An aspartate in a loop, flanked by a threonine and an alanine, is the most distinctive residue of the site studied here on an NAD(P)H-dependent oxidoreductase. A second loop carrying a proline and an arginine, together with nearby helical residues, completes the surface. The binder is a 64-residue minibinder with three helices.

Target sequence: MTVHPLRLVVLTRNLEPGRFGTAVTRWFAREVERSDEFKLDLIDLSAVPLTDLPPRIADADAVIIVTAEYNHAYPGDVKTAIDAVRRPWYAKPVGFVVYGGRSGGLRAAEQLRLVFGELHAVTIRDSLGFREEDFTDAGEPADPTTNAAAAAMLRQLAWWARPLRDARADTPYPE

Starting binder: MTDEEFVRLLRELAPKEPTSKYARRALELAREIERDGPNLSPETRRRYDETYERLKRDFPEKFA

Co-folded model of the target and the binder:
């Protein structure tokens, strides 16, 4: 049996240069590459048709949702993307990198946990939340402890990803 | 990239996310470069350099 690296899908709303979310996404992508835990599949939701999502989520061992907090919750386009995928969410570990609002996006993450619970996914305990002032003009967090928090979250995600990949390969998820 | 080309890029960014820190700071930086030219304050020069390096790293296709 060949050992394959874990695959992480990072879903982001779009990668236009002027957006804070783009800076957060690009920074997190670099943290993923630095960690050596995962092979990254970065999906810009604005650049792909929704029909691309089911096979890419199915191939993923874990998923990170990068999203803003809109109106105490998450943006509608994020929900639409999640809704375009059904069985590939089953037994999938999911984490959150969120931003915006007074909470740094945490309300979006908390509401998405309920959505993923309905979809039989596993949301990990750790998440990252950012307000715009947390990032420098260089597009990186000002607080150096943030990189350690990202590394810790990725280790937690990988811990879930490996046994759940094995379980899904061994036995179909019981509905 | 010249200062003039960089100012054009900064103004291109501002309308796409008007409430974003980076959109607001891009417009602010563009105006400061236009106003002060070769006499940028050390703080403005730092913001110039940091923003330039971020955009060059993340969007190399926009840099010649």

All structures and effects described here are computed, and none has been confirmed by experiment. Every change is made in the binder, and each mutant is built from, and compared with, the best design so far.

The first mutant, T51H+R57L, ranks far worse than the starting design. In helix 3, binder T51 only grazes target D137, whereas R57 hydrogen-bonds to the backbone of target A138 and forms a salt bridge with target E140. Leucine can make neither side-chain bond, a plausible cost, but the mutant has no reliable pose and the two changes cannot be separated.

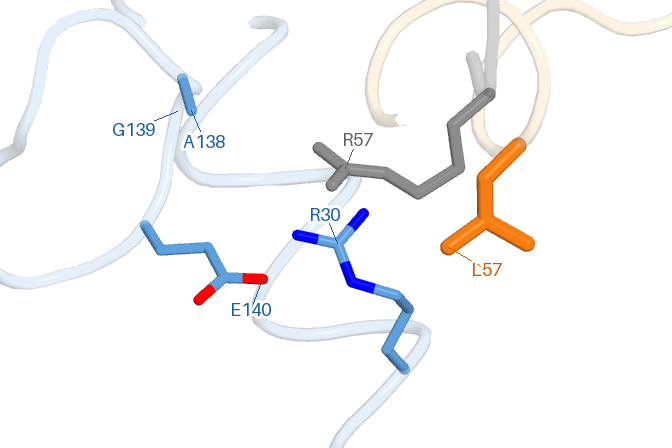
R57L beside target R30, A138 and E140, with the old side chain in gray, the new one in orange and target residues in blue. Dashes in these pictures mark polar contacts in a single prediction; the text follows the consensus of the predictions, so the two can differ.

L55R+D58Y is expected to reduce affinity sharply. Binder L55 lies at the edge of contact with target P17, while D58 rests against target R26 and pairs with target R30. Removing an acid and adding an arginine near this basic patch may be unfavorable, although no dependable complex emerges to show it.

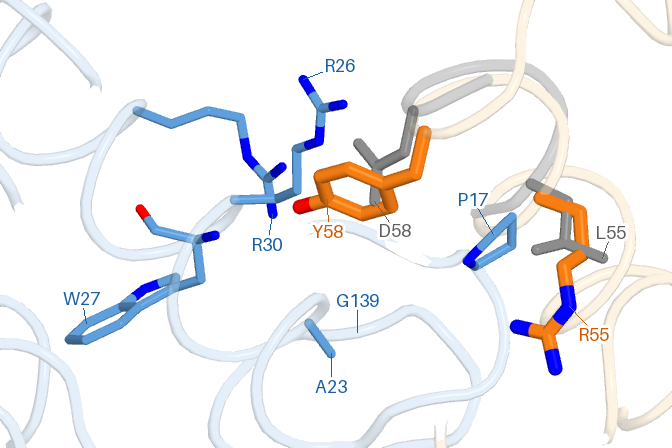
L55R+D58Y laid onto the earlier design's pose, near target P17, R26 and R30.

K16R leaves predicted affinity essentially unchanged. At the end of binder helix 1, arginine packs against target E16, which lysine scarcely reaches. Binder S20 trades its hydrogen bond to the target G18 backbone for one to target E132, and the binder Y22 backbone also bonds to E132. The change is not kept.

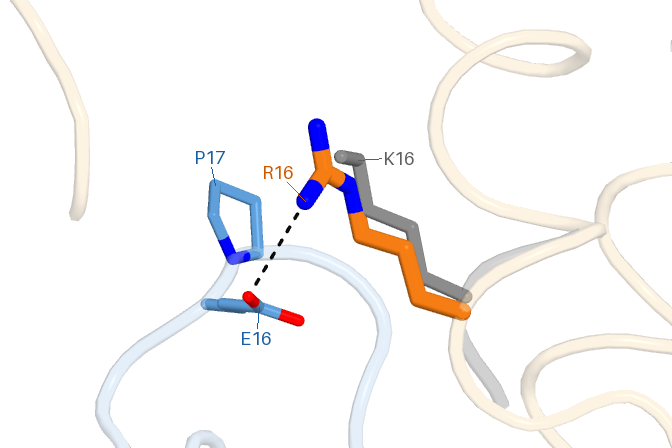
K16R beside target E16 and P17.

With Y22L+K62M, predicted affinity decreases and the binding mode becomes uncertain. Binder Y22, in helix 2, lies against target F20 and A23 and hydrogen-bonds to the target T136 backbone. Leucine lacks both ring and hydroxyl, which may matter more than replacing binder K62, a residue that just brushes target P17.

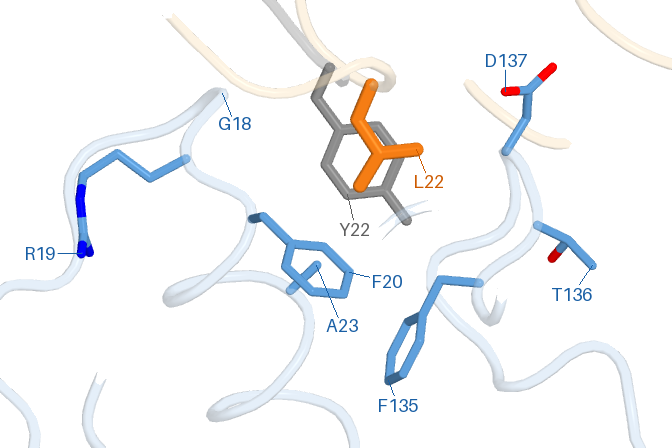
Y22L among target F20, A23 and T136.

E50A is predicted to stabilize the complex. In binder helix 3, glutamate packs against target D137 and A138 but brings its negative charge close to the aspartate. Alanine keeps the packing without that charge, so relief of repulsion is the likely explanation. This mutant becomes the best design so far.

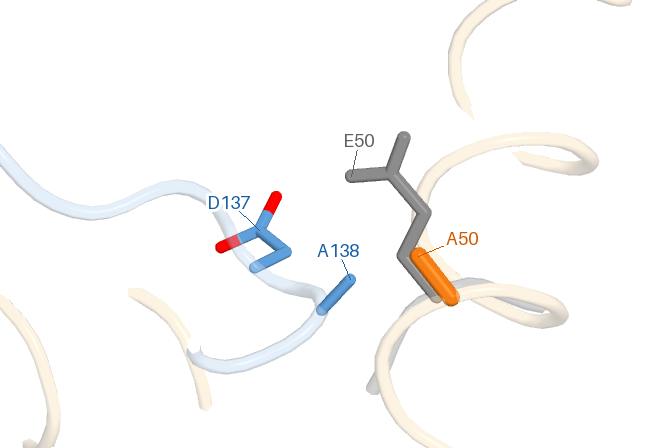
E50A beside target D137 and A138.

E17Y+D58E ranks far worse. Binder E17, in the loop after helix 1, forms a salt bridge with target R19 and a hydrogen bond to the target F20 backbone, while binder D58 pairs with target R30. Both ionic sites are altered at once, and without a trustworthy pose neither change can be singled out.

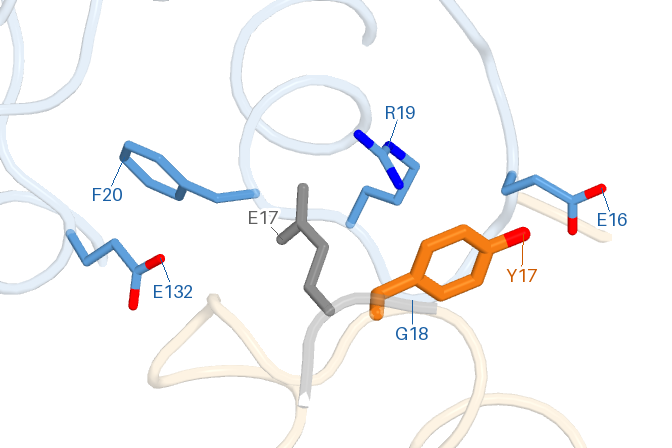
E17Y laid onto the earlier design's pose, near target R19, F20 and E132.

K16R, now added to E50A, is expected to reduce affinity. The arginine gains a salt bridge with target E16, but binder K21 loses its packing on target E132, binder Y22 its bond to target T136, and binder R57 its salt bridge with target E140. These losses may outweigh the new ion pair.

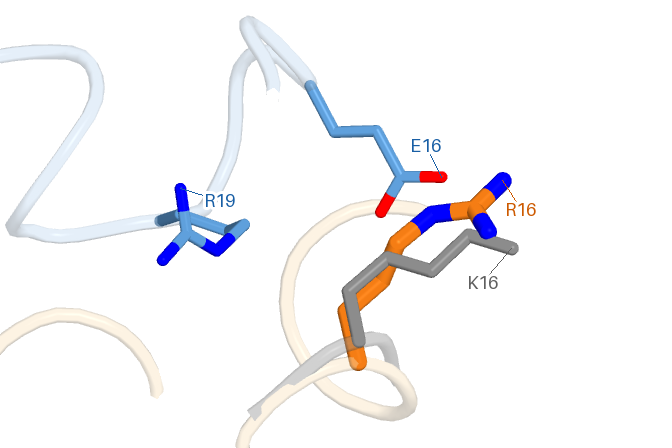
K16R near target E16 and R19.

For K16R+E17Y, predicted affinity decreases. Binder R16 again pairs with target E16. Binder Y17 packs against target E16 and R19 but gives up the glutamate's salt bridge and backbone bond. Since K16R alone already ranks worse in this background, the tyrosine need not be responsible.

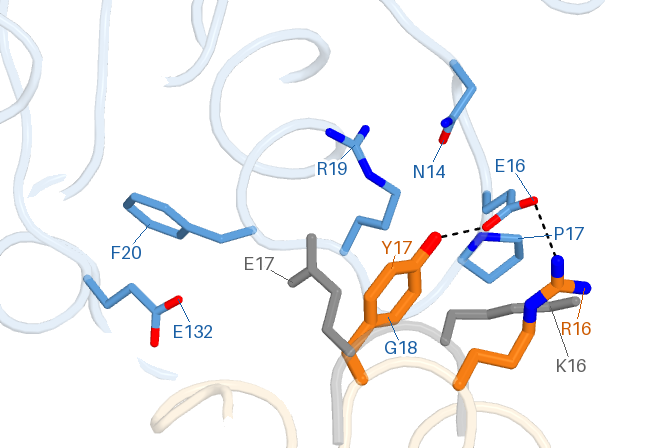
K16R+E17Y beside target E16, R19 and F20.

K21D+R47I is predicted to destabilize the complex greatly, leaving no credible pose. Binder K21, in helix 2, packs against target E132 and bonds to it through its own backbone; binder R47, in helix 3, hardly reaches target D137. An aspartate at position 21 would face an acidic stretch of the target, so repulsion is a reasonable inference.

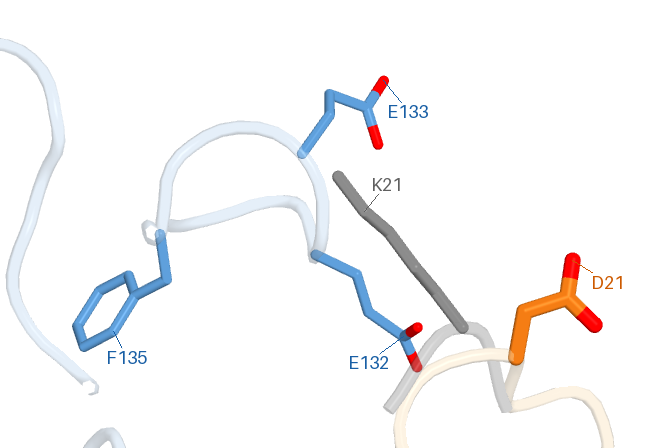
K21D near target E132, E133 and F135.

D58E+K62R is expected to enhance affinity. The longer acid at binder position 58 leaves target R26 and R30, packs against target P17 and T22, and hydrogen-bonds to the target G18 backbone. Binder R62 makes no lasting contact, R57 loses touch with target R30 and E140, and binder F59 with target T22. The new contacts of E58 offer an explanation, though its effect is not isolated. Both changes are carried forward.

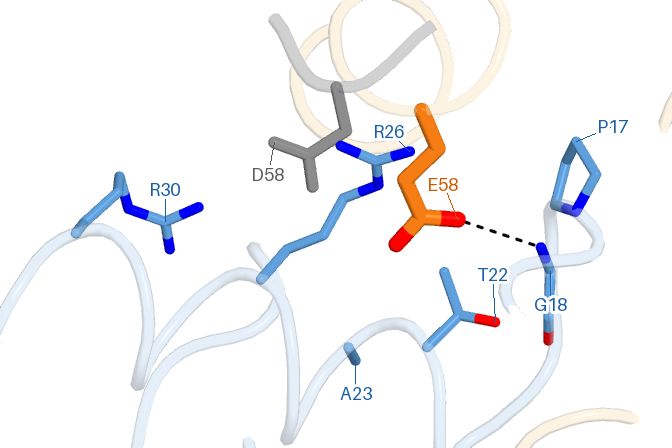
D58E among target P17, G18, T22, R26 and R30.

Predicted affinity decreases steeply with K21E+L55E, and no pose can be trusted. Binder K21 now forms a salt bridge with target E133, while L55 skims target G18. Glutamate at position 21 would turn attraction into repulsion, consistent with the aspartate mutant, although each carries a second change.

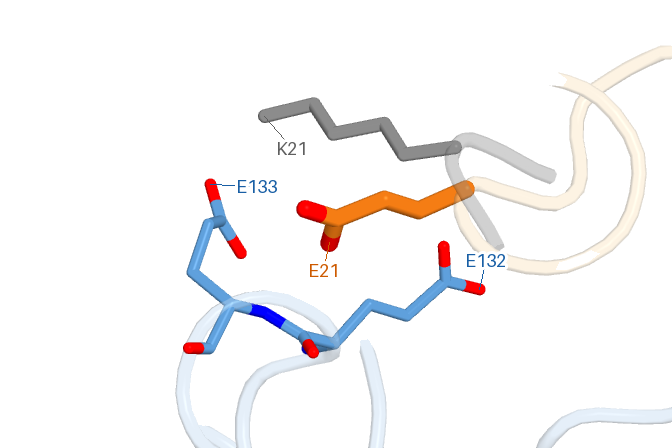
K21E laid onto the earlier design's pose, beside target E132 and E133.

E17Y on its own ranks about the same and is set aside. The tyrosine hydrogen-bonds to target E16 and packs against target G18 and R19, apparently offsetting the lost bonds to target R19 and F20. That salt bridge therefore seems replaceable in this background.

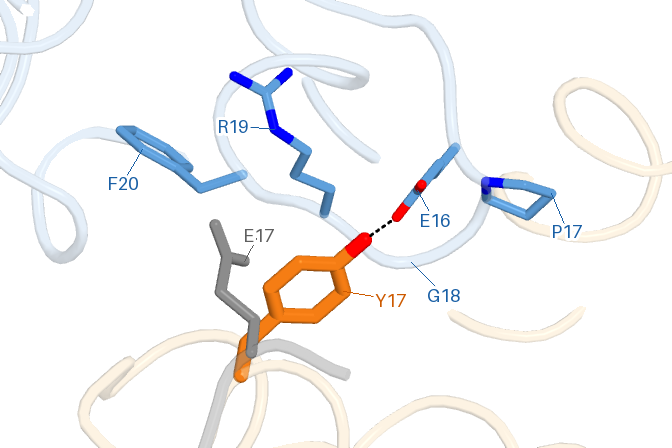
E17Y beside target E16, G18, R19 and F20.

S20N ranks worse. In the binder loop before helix 2, asparagine preserves the serine's hydrogen bond to target E132, but binder E17 loses its bond to the target F20 backbone. The larger side chain may disturb the loop.

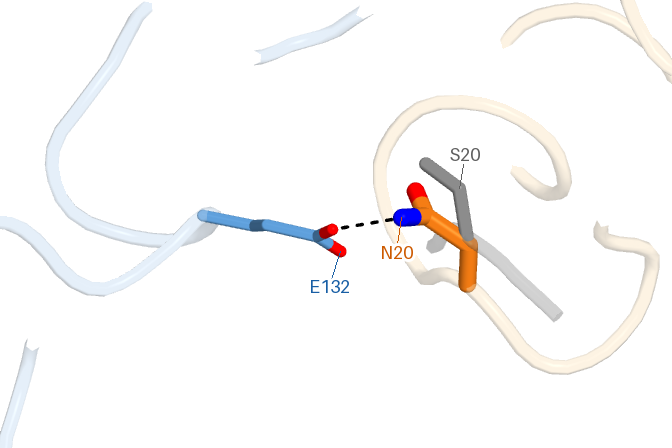
S20N beside target E132.

With K16R+F59A, predicted affinity increases. Binder R16 only lightly touches target E16 and P17, and alanine at position 59, just past helix 3, packs against target P17 as phenylalanine did. These contacts do not explain the gain. K16R alone did not help earlier designs, but F59A is never tested separately. The pair joins the best design so far.

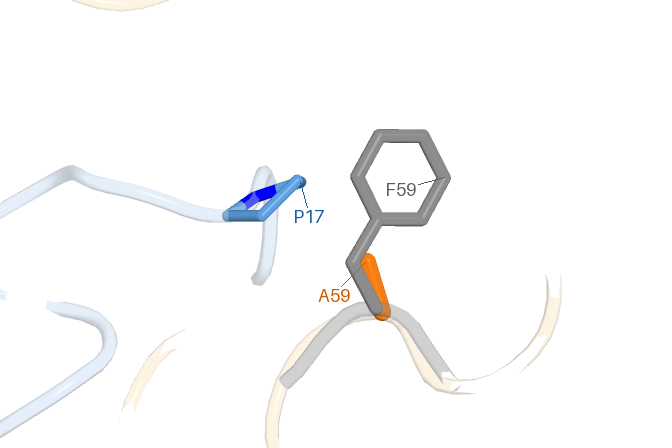
F59A beside target P17.

S20Y+A50H is expected to reduce affinity markedly. Binder S20 by now only grazes target E132, and tyrosine finds no steady partner. Histidine at position 50 packs against target D137 and A138, as alanine does. Added bulk may be the problem, but the contacts leave the size of the loss unexplained.

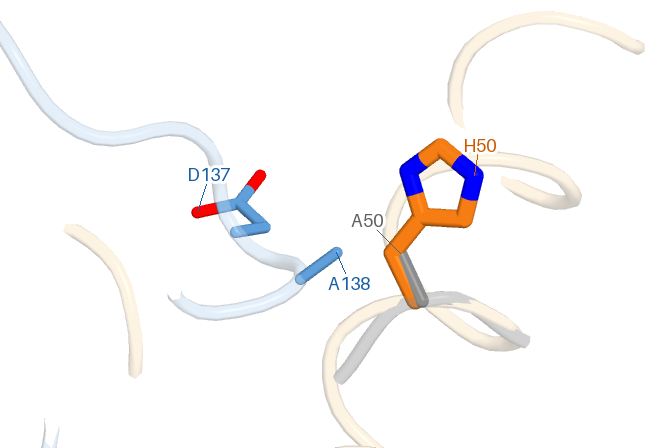
A50H beside target D137 and A138.

A50G+E58N is predicted to destabilize the complex. Glycine loses most of the packing against target D137 and A138, and generally weakens helices. Binder N58 still lies against target P17 and T22, but its hydrogen bond goes to the backbone of P17 instead of G18. New packing of binder L55 on target P17 and binder R57 on target R30 does not appear to compensate.

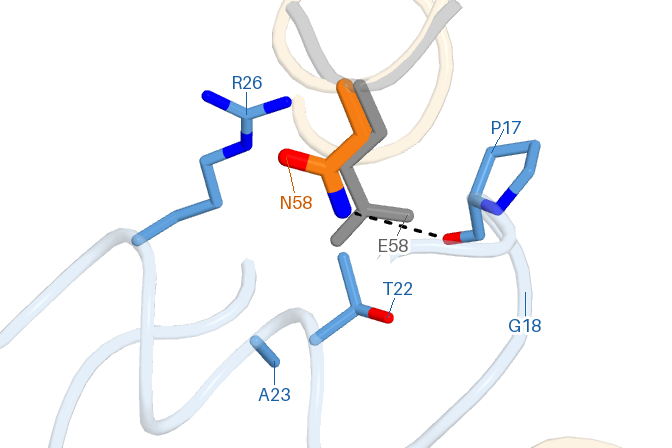
E58N among target P17, G18 and T22.

The best design overall carries K16R+E50A+D58E+F59A+K62R. It ranks far better than the starting design, and its interface is predicted with confidence.

Final binder: MTDEEFVRLLRELAPREPTSKYARRALELAREIERDGPNLSPETRRRYDATYERLKREAPERFA

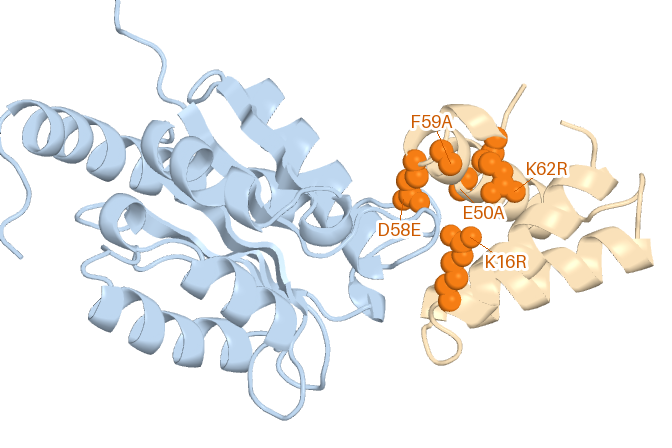
The final complex, with the target in pale blue, the binder in pale orange and side chains that differ from the start as orange spheres.

The predictions favor a binder that engages both target loops. Around target D137, they favor a small, uncharged side chain at binder position 50, with alanine the best tried. The arginines at binder positions 25, 54 and 57 supply a salt bridge to D137 and hydrogen bonds to that loop's backbone, although R25 and R54 are never varied. Binder K21 suits the acidic target E132 and E133, and binder Y22 offers a ring to target F20 and A23 and a hydrogen bond to target T136.

Around target P17, the favored arrangement has binder L13 and A59 packing on the proline and glutamate at position 58 reaching the target G18 backbone. Binder position 17 can meet target R19 with glutamate or, in one background, tyrosine. The predictions argue against an acid at binder position 50 and side chains larger than serine at 20. On the weaker evidence of paired changes, they also disfavor acids at 21, glycine or histidine at 50, leucine at 22 or 57, and tyrosine or asparagine at 58.